The target is an RNA polymerase sigma factor 70 region 4 type 2 domain-containing protein from Sphingobacteriaceae.

Target sequence: MGTDNDLVEVLSKDWQNIGDKLKERIYKHYWGYLMGVALRYVSDRDTAGMVVNDSFMKIFSNLAAFECADMENFNKLLKGWMAKITARTALNELRKHKNGALRESLTDEHDWRFPVVLQDNLHIENVWDLINNLSPNYRKVFTLYEIEGFNHDEIAELMGISASSSRVYLARAKEKLKMLYRTLMV

Starting binder sequence: MDLSEILDKFIDYDLRDLAVLRVIVDDIEKIKDISPELQEKIDKFKKYYDEELREYLGEEDYRRFRRRRR

Computed backbone of the complex, before any changes:
Amino acid sequence: MGTDNDLVEVLSKDWQNIGDKLKERIYKHYWGYLMGVALRYVSDRDTAGMVVNDSFMKIFSNLAAFECADMENFNKLLKGWMAKITARTALNELRKHKNGALRESLTDEHDWRFPVVLQDNLHIENVWDLINNLSPNYRKVFTLYEIEGFNHDEIAELMGISASSSRVYLARAKEKLKMLYRTLMV
Amino acid sequence: MDLSEILDKFIDYDLRDLAVLRVIVDDIEKIKDISPELQEKIDKFKKYYDEELREYLGEEDYRRFRRRRR
């Protein structure tokens, strides 16, 4: 029987065309890690389990598109990518909940959520480099608002900031992106 | 880094890159001297981006997203 290292090595050689047997191994190997990610956003264990299962559906649908710029760190980068999908799924679950109930504040422990390394091979362009020039909080608000679809009240709750700060961070992120682009376009 | 060349390649971008490009495109559309060729590429990009975002968010979340951009 292969070890966990065997799975990672097999994946690193070809992750773009995987069969059902390999999907099952991936599910079993990463389930606990992604459960830990989901529990950071949702406290109910049954809900977290549903989030993880939904996340695997998205992971398997998009795994062929995963790009790894640093094969020496393949597992770390893959885990980060999977964690992003799981965090996104958990945040969407929170938004679907009709609740006036409290939420746990997001902590800023997830620098890996927006790592510089993730986009360093964007061969097409400097467009990716622009977002990495934002401060972590500006990048986080931009991502949550423009990509993940959260409104400023939801972002404020998730990040432990005020809604007015979320609006300011978004405006500053956009102004910085525009300024950076105009600098690159002589 | 020619915007026209970037707009020929956006189908290869992930959603983060598309979102950044959308901010840039919205800013550039304020310029009165956009050629018809560049405007056509911008329109194709916006349609593609909206479709990709709708697929990613799902219909309910996409409608919420559009409402708050009013």

All structures and shifts in binding described here are computed predictions, unconfirmed by measurement.

## Step 1: positions 13, 19 and 53

Would changing the binder's Tyr13 to Phe, Ala19 to Ser and Leu53 to Arg likely compromise its hold on the target?

Result: Unlikely; the predicted hold stays about the same, so the starting design remains the current lead. Neither ring at loop position 13 steadily touches the target. Ser19 keeps alanine's contact with target Phe142 but loses Ile147. Arg53 lies against target Ile147 and hydrogen-bonds to the backbone of Glu146 and Ile147, residues that leucine only grazes. Elsewhere, binder Arg64 loses its salt bridge to target Glu154. Gains and losses may cancel.

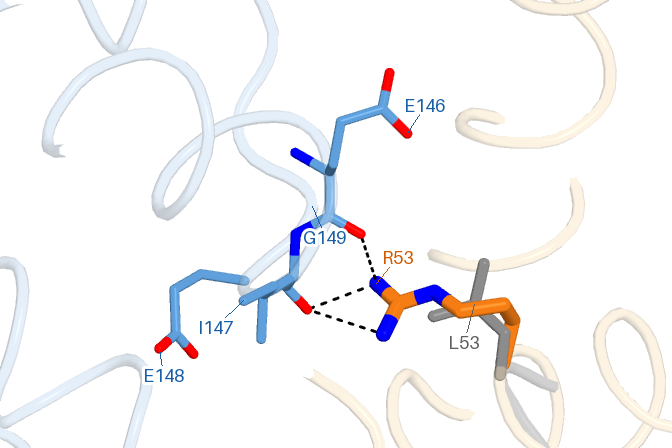
Leu53 to Arg beside target Glu146, Ile147 and Glu148, with the old side chain gray, the new one orange and target residues blue. The close-ups each come from a single predicted structure, whose polar contacts are dashed; the discussion ignores those that don't recur across predictions.

## Step 2: position 53

What consequence does Leu53 to Phe alone have for binding?

Result: Predicted binding becomes stronger, and this variant becomes the current lead. From the binder's third helix, Phe53 rests against target Ile147, which leucine hardly reaches. The larger ring probably covers this hydrophobic side chain better. Binder Phe65 also gains contact with target Gly149, although binder Ile6 loses target Val127.

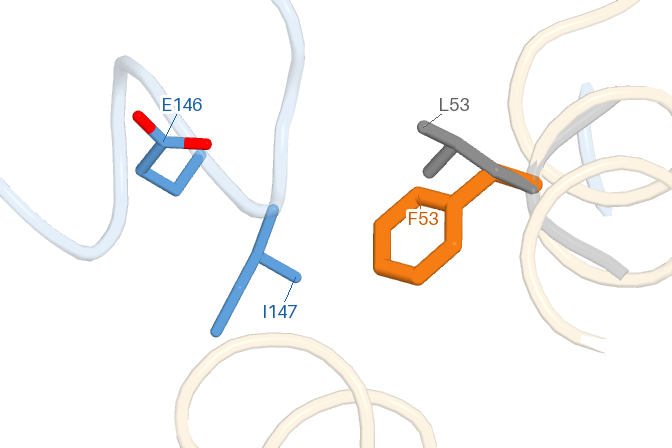
Leu53 to Phe, with target Glu146 and Ile147.

## Step 3: positions 2, 14 and 57

Is the version with Asp2 to Leu, Asp14 to Thr and Leu57 to Gln a better binder than the current lead?

Result: No, it is predicted to be far poorer and is dropped. The model cannot place it reliably on the target. Both aspartates sit in binder loops without steady target contact, while Leu57, in the third helix, leans on target Glu148. Losing that packing or disturbing the loops could be responsible, but the changes cannot be separated.

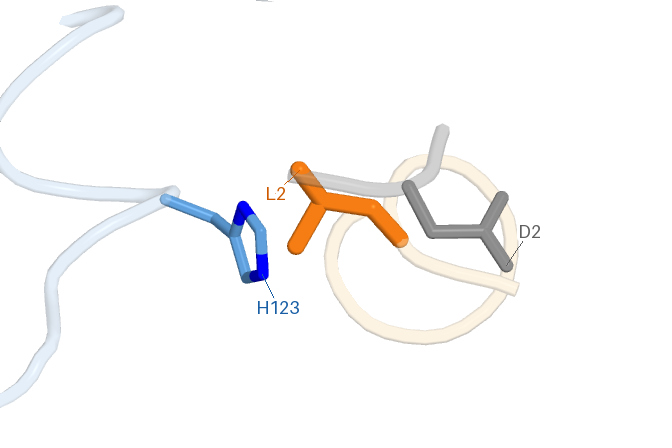
Asp2 to Leu, with target His123.

## Step 4: position 9

Is Lys9 to Arg positive, negative or null for predicted affinity?

Result: Null, most likely, and the current lead stands. Lys9, in the binder's first helix, lies against target Ile124, whereas arginine only brushes Ile124 and Glu125. Both side chains are long and positively charged, and the closer contact appears to matter little.

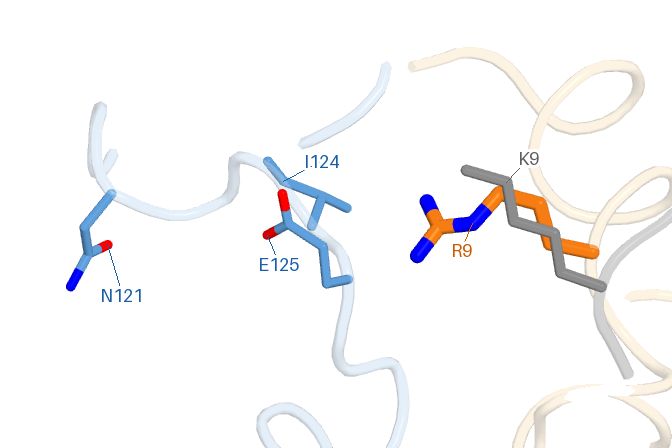
Lys9 to Arg, with target Asn121, Ile124 and Glu125.

## Step 5: position 13

What impact does Tyr13 to Leu have on binding strength?

Result: Predicted strength is essentially unaffected, and the change is not kept. In the current lead, Tyr13 touches target Ile124; leucine has no steady partner. Binder Ile6 regains target Val127, while binder Arg64 loses its salt bridge to target Glu154. An aromatic ring seems dispensable in this loop.

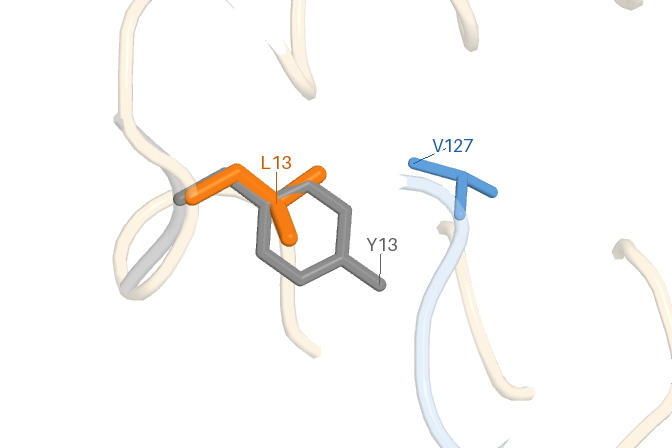
Tyr13 to Leu, with target Val127.

## Step 6: position 3

Could Leu3 to Arg weaken the interaction with the target?

Result: Yes, it is predicted to weaken it greatly, leaving no dependable binding arrangement, and is discarded. Leu3, in the binder's first helix, only skims target Tyr181, so lost contact hardly explains the drop. A charge replacing a hydrophobic side chain may upset how this helix sits within the binder.

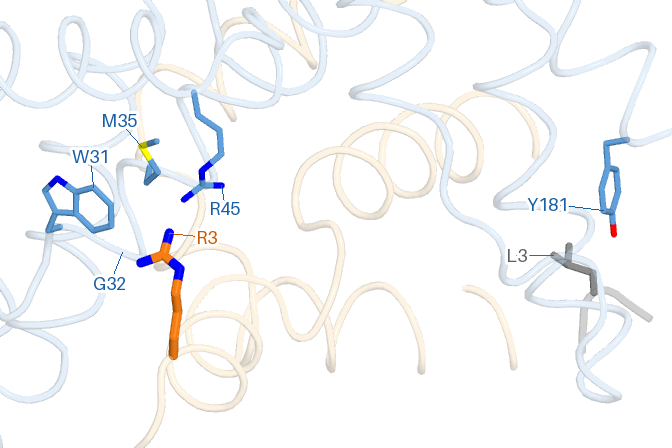
Leu3 to Arg, with target residues including Met35, Arg45 and Tyr181.

## Step 7: positions 1, 64 and 65

Would Met1 to Thr, Arg64 to Tyr and Phe65 to Asn likely compromise the binder's hold?

Result: Yes, the predicted hold is far weaker, so the current lead stays. Thr1 gives up methionine's contact with target His123. In the fourth helix, Tyr64 meets target Leu77 in place of arginine's salt bridge to Glu154, and Asn65 loses the ring's contacts with target Glu146 and Gly149. The binder shifts, pulling its Phe53 off target Ile147 and its Tyr56 off target Glu148. Losing the Phe65 ring is a plausible cause, but it is not tested alone.

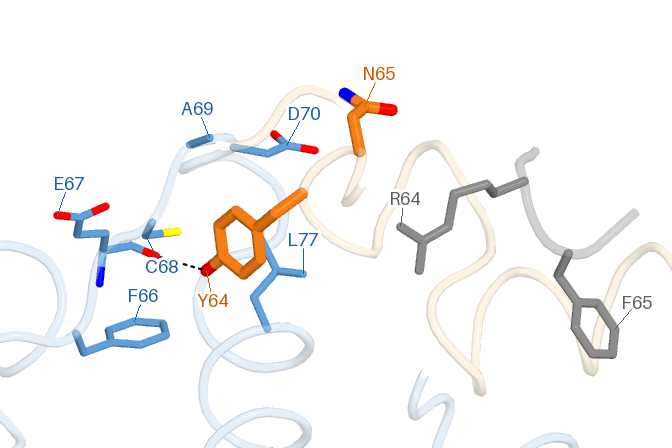
Arg64 to Tyr and Phe65 to Asn, with target residues including Phe66, Asp70 and Leu77.

## Step 8: position 16

What consequence does Arg16 to Pro have for binding?

Result: Binding is predicted to become stronger, making this the current lead. Arg16 touches target Trp128 and Ile147; proline keeps Ile147 and nestles against Ile131 and Arg40. The binder shifts, its Tyr13 reaching target Trp128 and its Asp27 forming a salt bridge with target Lys178. Position 16 lies in the first turn of the second helix, where proline fits readily. A compact, uncharged ring probably suits this largely hydrophobic spot beside the target's positive Arg40.

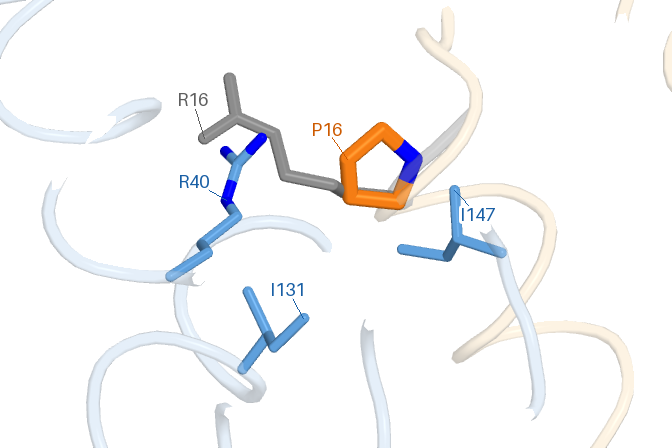
Arg16 to Pro, with target Arg40, Ile131 and Ile147.

## Step 9: position 28

Is the Ile28 to Pro version a better binder than the current lead?

Result: No, it is predicted to be poorer and is set aside. Ile28 only grazes target Tyr181, and proline makes no steady contact. This late in the second helix, proline removes a backbone hydrogen bond and may distort the fold. Binder Tyr56 also loses its packing against target Lys84 and Glu148, which a new salt bridge between binder Glu55 and target Lys76 apparently cannot offset.

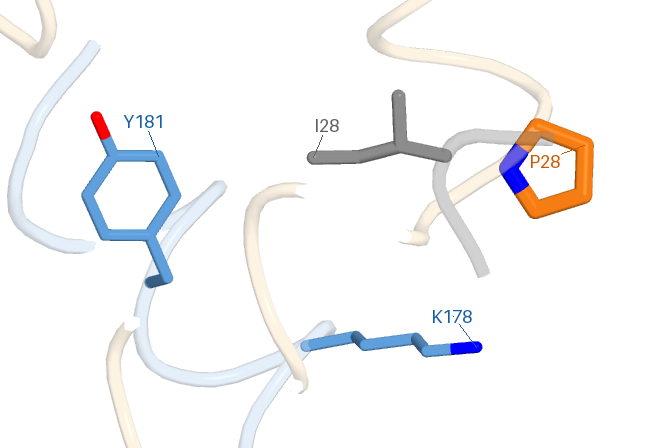
Ile28 to Pro, with target Lys178 and Tyr181.

## Step 10: position 2

Is Asp2 to Ser positive, negative or null for predicted affinity?

Result: Most likely null, so the current lead is retained. At the binder's amino terminus, aspartate brushes target Tyr181 and serine brushes target Met185. Such fringe contacts probably contribute little, and the negative charge appears unnecessary.

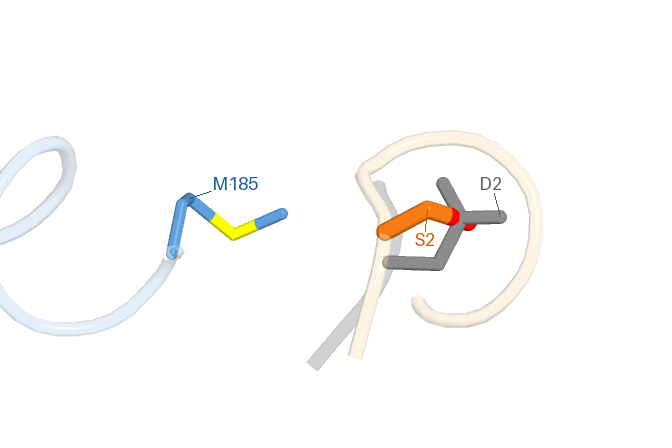
Asp2 to Ser, with target Met185.

## Step 11: position 53

What impact does Phe53 to Asn have on binding strength?

Result: Predicted strength decreases sharply, and Phe53 stays. The ring sits against target Ile147, whereas the small, polar asparagine scarcely reaches Glu146 or Ile147. Together with steps 1 and 2, this suggests that the position needs enough reach and nonpolar surface to cover Ile147, which even arginine's long stem may partly supply.

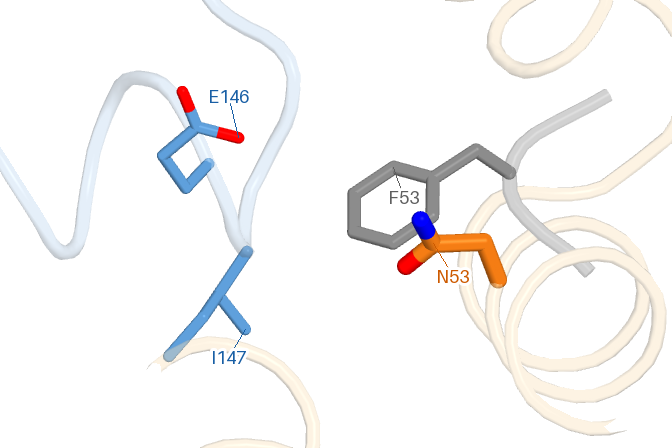
Phe53 to Asn, with target Glu146 and Ile147.

## Step 12: position 24

Could Ile24 to Leu weaken the interaction with the target?

Result: Unlikely; the modelled interaction stays similar, and the current lead is unchanged. From the binder's second helix, leucine preserves isoleucine's contact with target Tyr181 and adds Lys178. Either hydrophobic shape seems to serve.

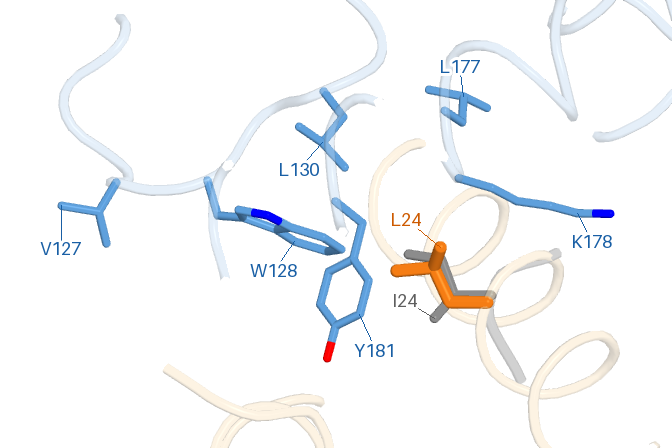
Ile24 to Leu, with target residues including Leu177, Lys178 and Tyr181.

## Step 13: position 28

Would Ile28 to Phe likely compromise the binder's hold?

Result: Unlikely; the predicted hold is much the same, and Ile28 stays. Phenylalanine loses the faint contact with target Tyr181 and finds no steady replacement. Since proline also loses that contact, the setback in step 9 more plausibly reflects its effect on the backbone.

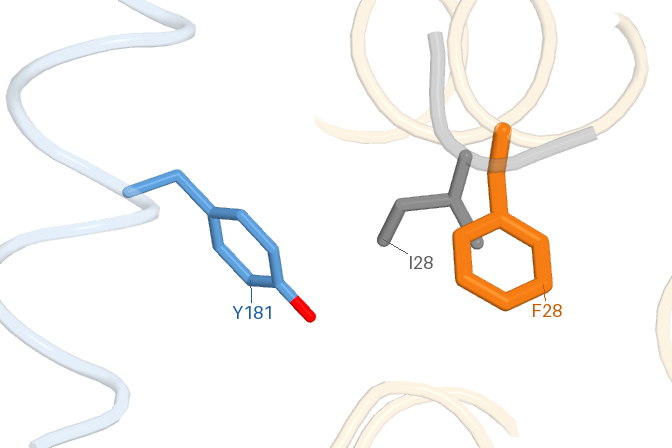
Ile28 to Phe, with target Tyr181.

## Step 14: position 56

What consequence does Tyr56 to Phe have for binding?

Result: Predicted binding becomes far weaker, with no reliable placement on the target, and the change is dropped. Tyr56, in the binder's third helix, lies against target Lys84 and Glu148 and hydrogen-bonds to Glu148. Phenylalanine lacks only the hydroxyl, which suggests that this hydrogen bond is an important anchor between the charged target residues.

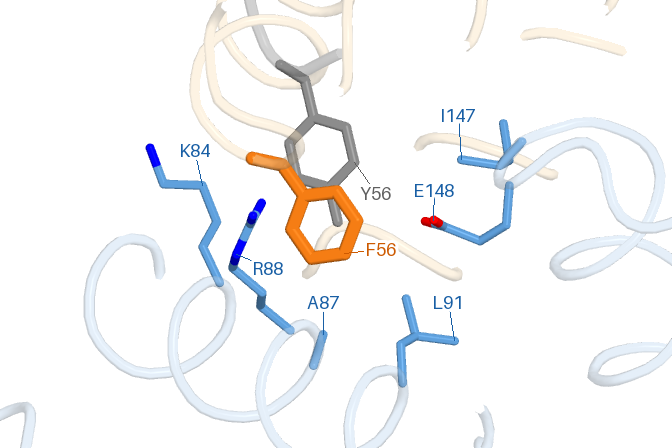
Tyr56 to Phe, with target residues including Lys84, Ile147 and Glu148.

## Step 15: position 3

Is the Leu3 to Met version a better binder than the current lead?

Result: No, they are predicted to be on par, and Leu3 stays. Methionine makes fuller contact with target Tyr181, without evident benefit. Given arginine's outcome in step 6, hydrophobic character probably matters more here than the exact contact.

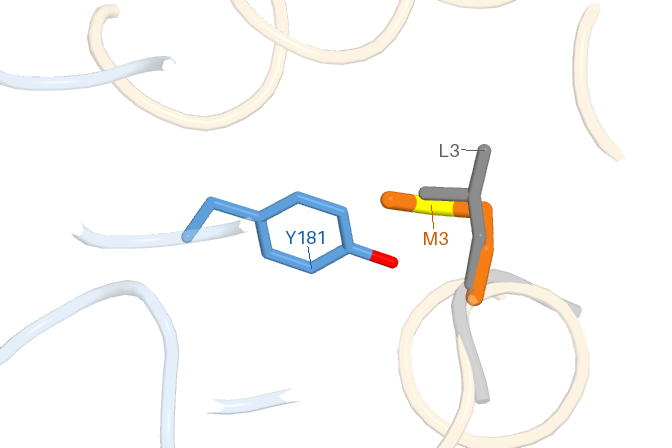
Leu3 to Met, with target Tyr181.

## Step 16: positions 17, 55 and 61

Are Asp17 to Glu, Glu55 to Gln and Asp61 to Glu together positive, negative or null for predicted affinity?

Result: Positive, most likely, and all three enter the current lead. In the second helix, Glu17 keeps aspartate's contact with target Trp128 and adds Val127. The other two positions previously have no steady partner. Now Gln55, in the third helix, touches target Asn73 and hydrogen-bonds to Lys76, while Glu61, in the fourth, forms a salt bridge with target Lys84. The glutamates' extra reach may help, but no single change can be credited. The gain comes despite binder Asp27 losing its salt bridge to target Lys178.

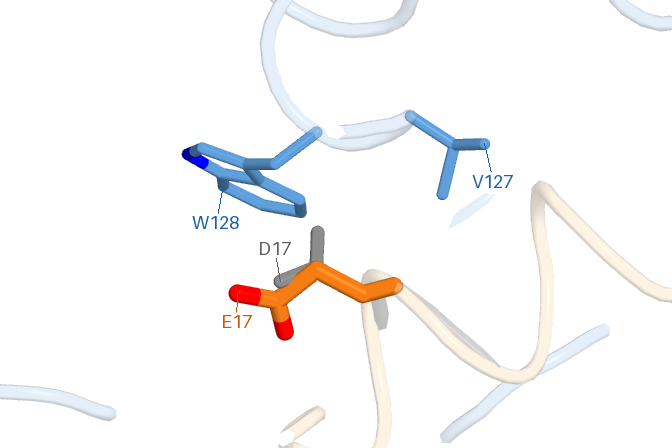
Asp17 to Glu, with target Val127 and Trp128.

## Step 17: positions 15, 19 and 68

What impact do Leu15 to Arg, Ala19 to Asp and Arg68 to Ser have on binding strength?

Result: Predicted strength decreases greatly, no trustworthy complex emerges, and the current lead stands. In the second helix, Leu15 grazes target Ile147 and Ala19 sits against Phe142 and Ile147, so the changes bring charges to a hydrophobic patch. In the fourth helix, Arg68 hydrogen-bonds to the backbone of target Tyr145, Gly149 and Phe150, a network serine is probably too short to maintain. Any of these changes could contribute.

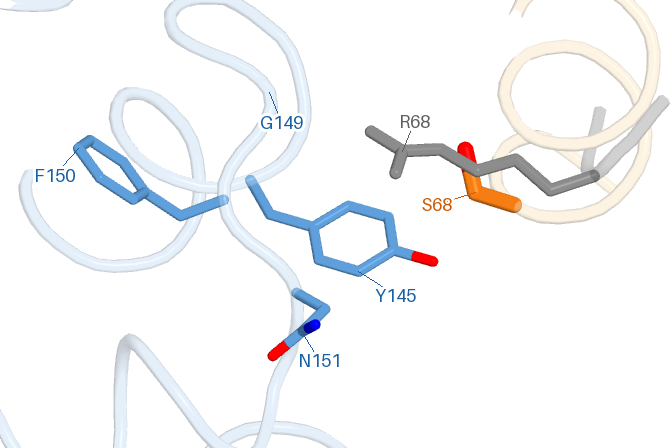
Arg68 to Ser, with target Tyr145, Gly149, Phe150 and Asn151.

## What this target wants

The best design comes from step 16 and carries Arg16 to Pro, Asp17 to Glu, Leu53 to Phe, Glu55 to Gln and Asp61 to Glu. It is predicted to bind far better than the starting design, with a confidently modelled interface.

Final binder sequence: MDLSEILDKFIDYDLPELAVLRVIVDDIEKIKDISPELQEKIDKFKKYYDEEFRQYLGEEEYRRFRRRRR

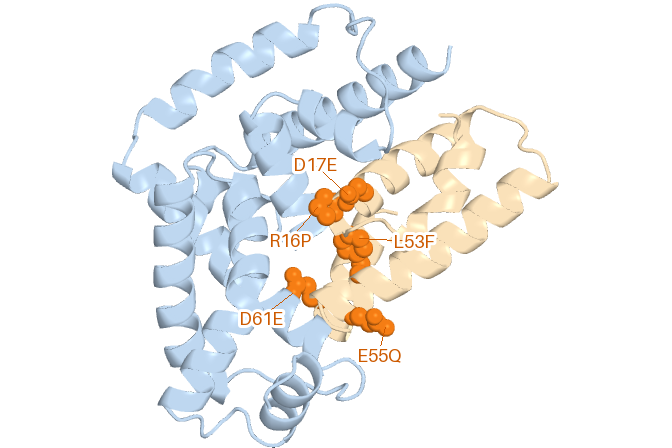
The final complex, with the target pale blue, the binder pale orange and side chains that differ from the start as orange spheres.

The predictions favor nonpolar cover for the target's hydrophobic surface around Val127, Trp128, Ile131, Phe142, Ile147 and Tyr181. The binder supplies it through compact Pro16 and Ala19, aliphatic Val20, Val23 and Ile24, and a large ring at Phe53. Binder Phe65 adds packing against target Glu146 and Gly149. Of these, positions 16 and 53 show gains from single changes, while Val20 and Val23 are untested.

Around that patch, the predictions favor well-placed polar groups, with the clearest evidence for binder Tyr56 bonding to target Glu148. Binder Glu17, Gln55 and Glu61 are supported as a set. The model also pairs binder Arg68 with the target backbone near Tyr145, binder Asp27 with target Arg182, and binder Arg69 with target Glu146, though none is tested alone.

Binder positions 2, 9 and 13 tolerate some variation. The predictions argue against arginine at 3, proline at 28, a small polar residue at 53 and removing the hydroxyl at 56. Less certainly, since the evidence comes from combined changes, they disfavor charges at 15 and 19 and the loss of Leu57, Phe65 or Arg68.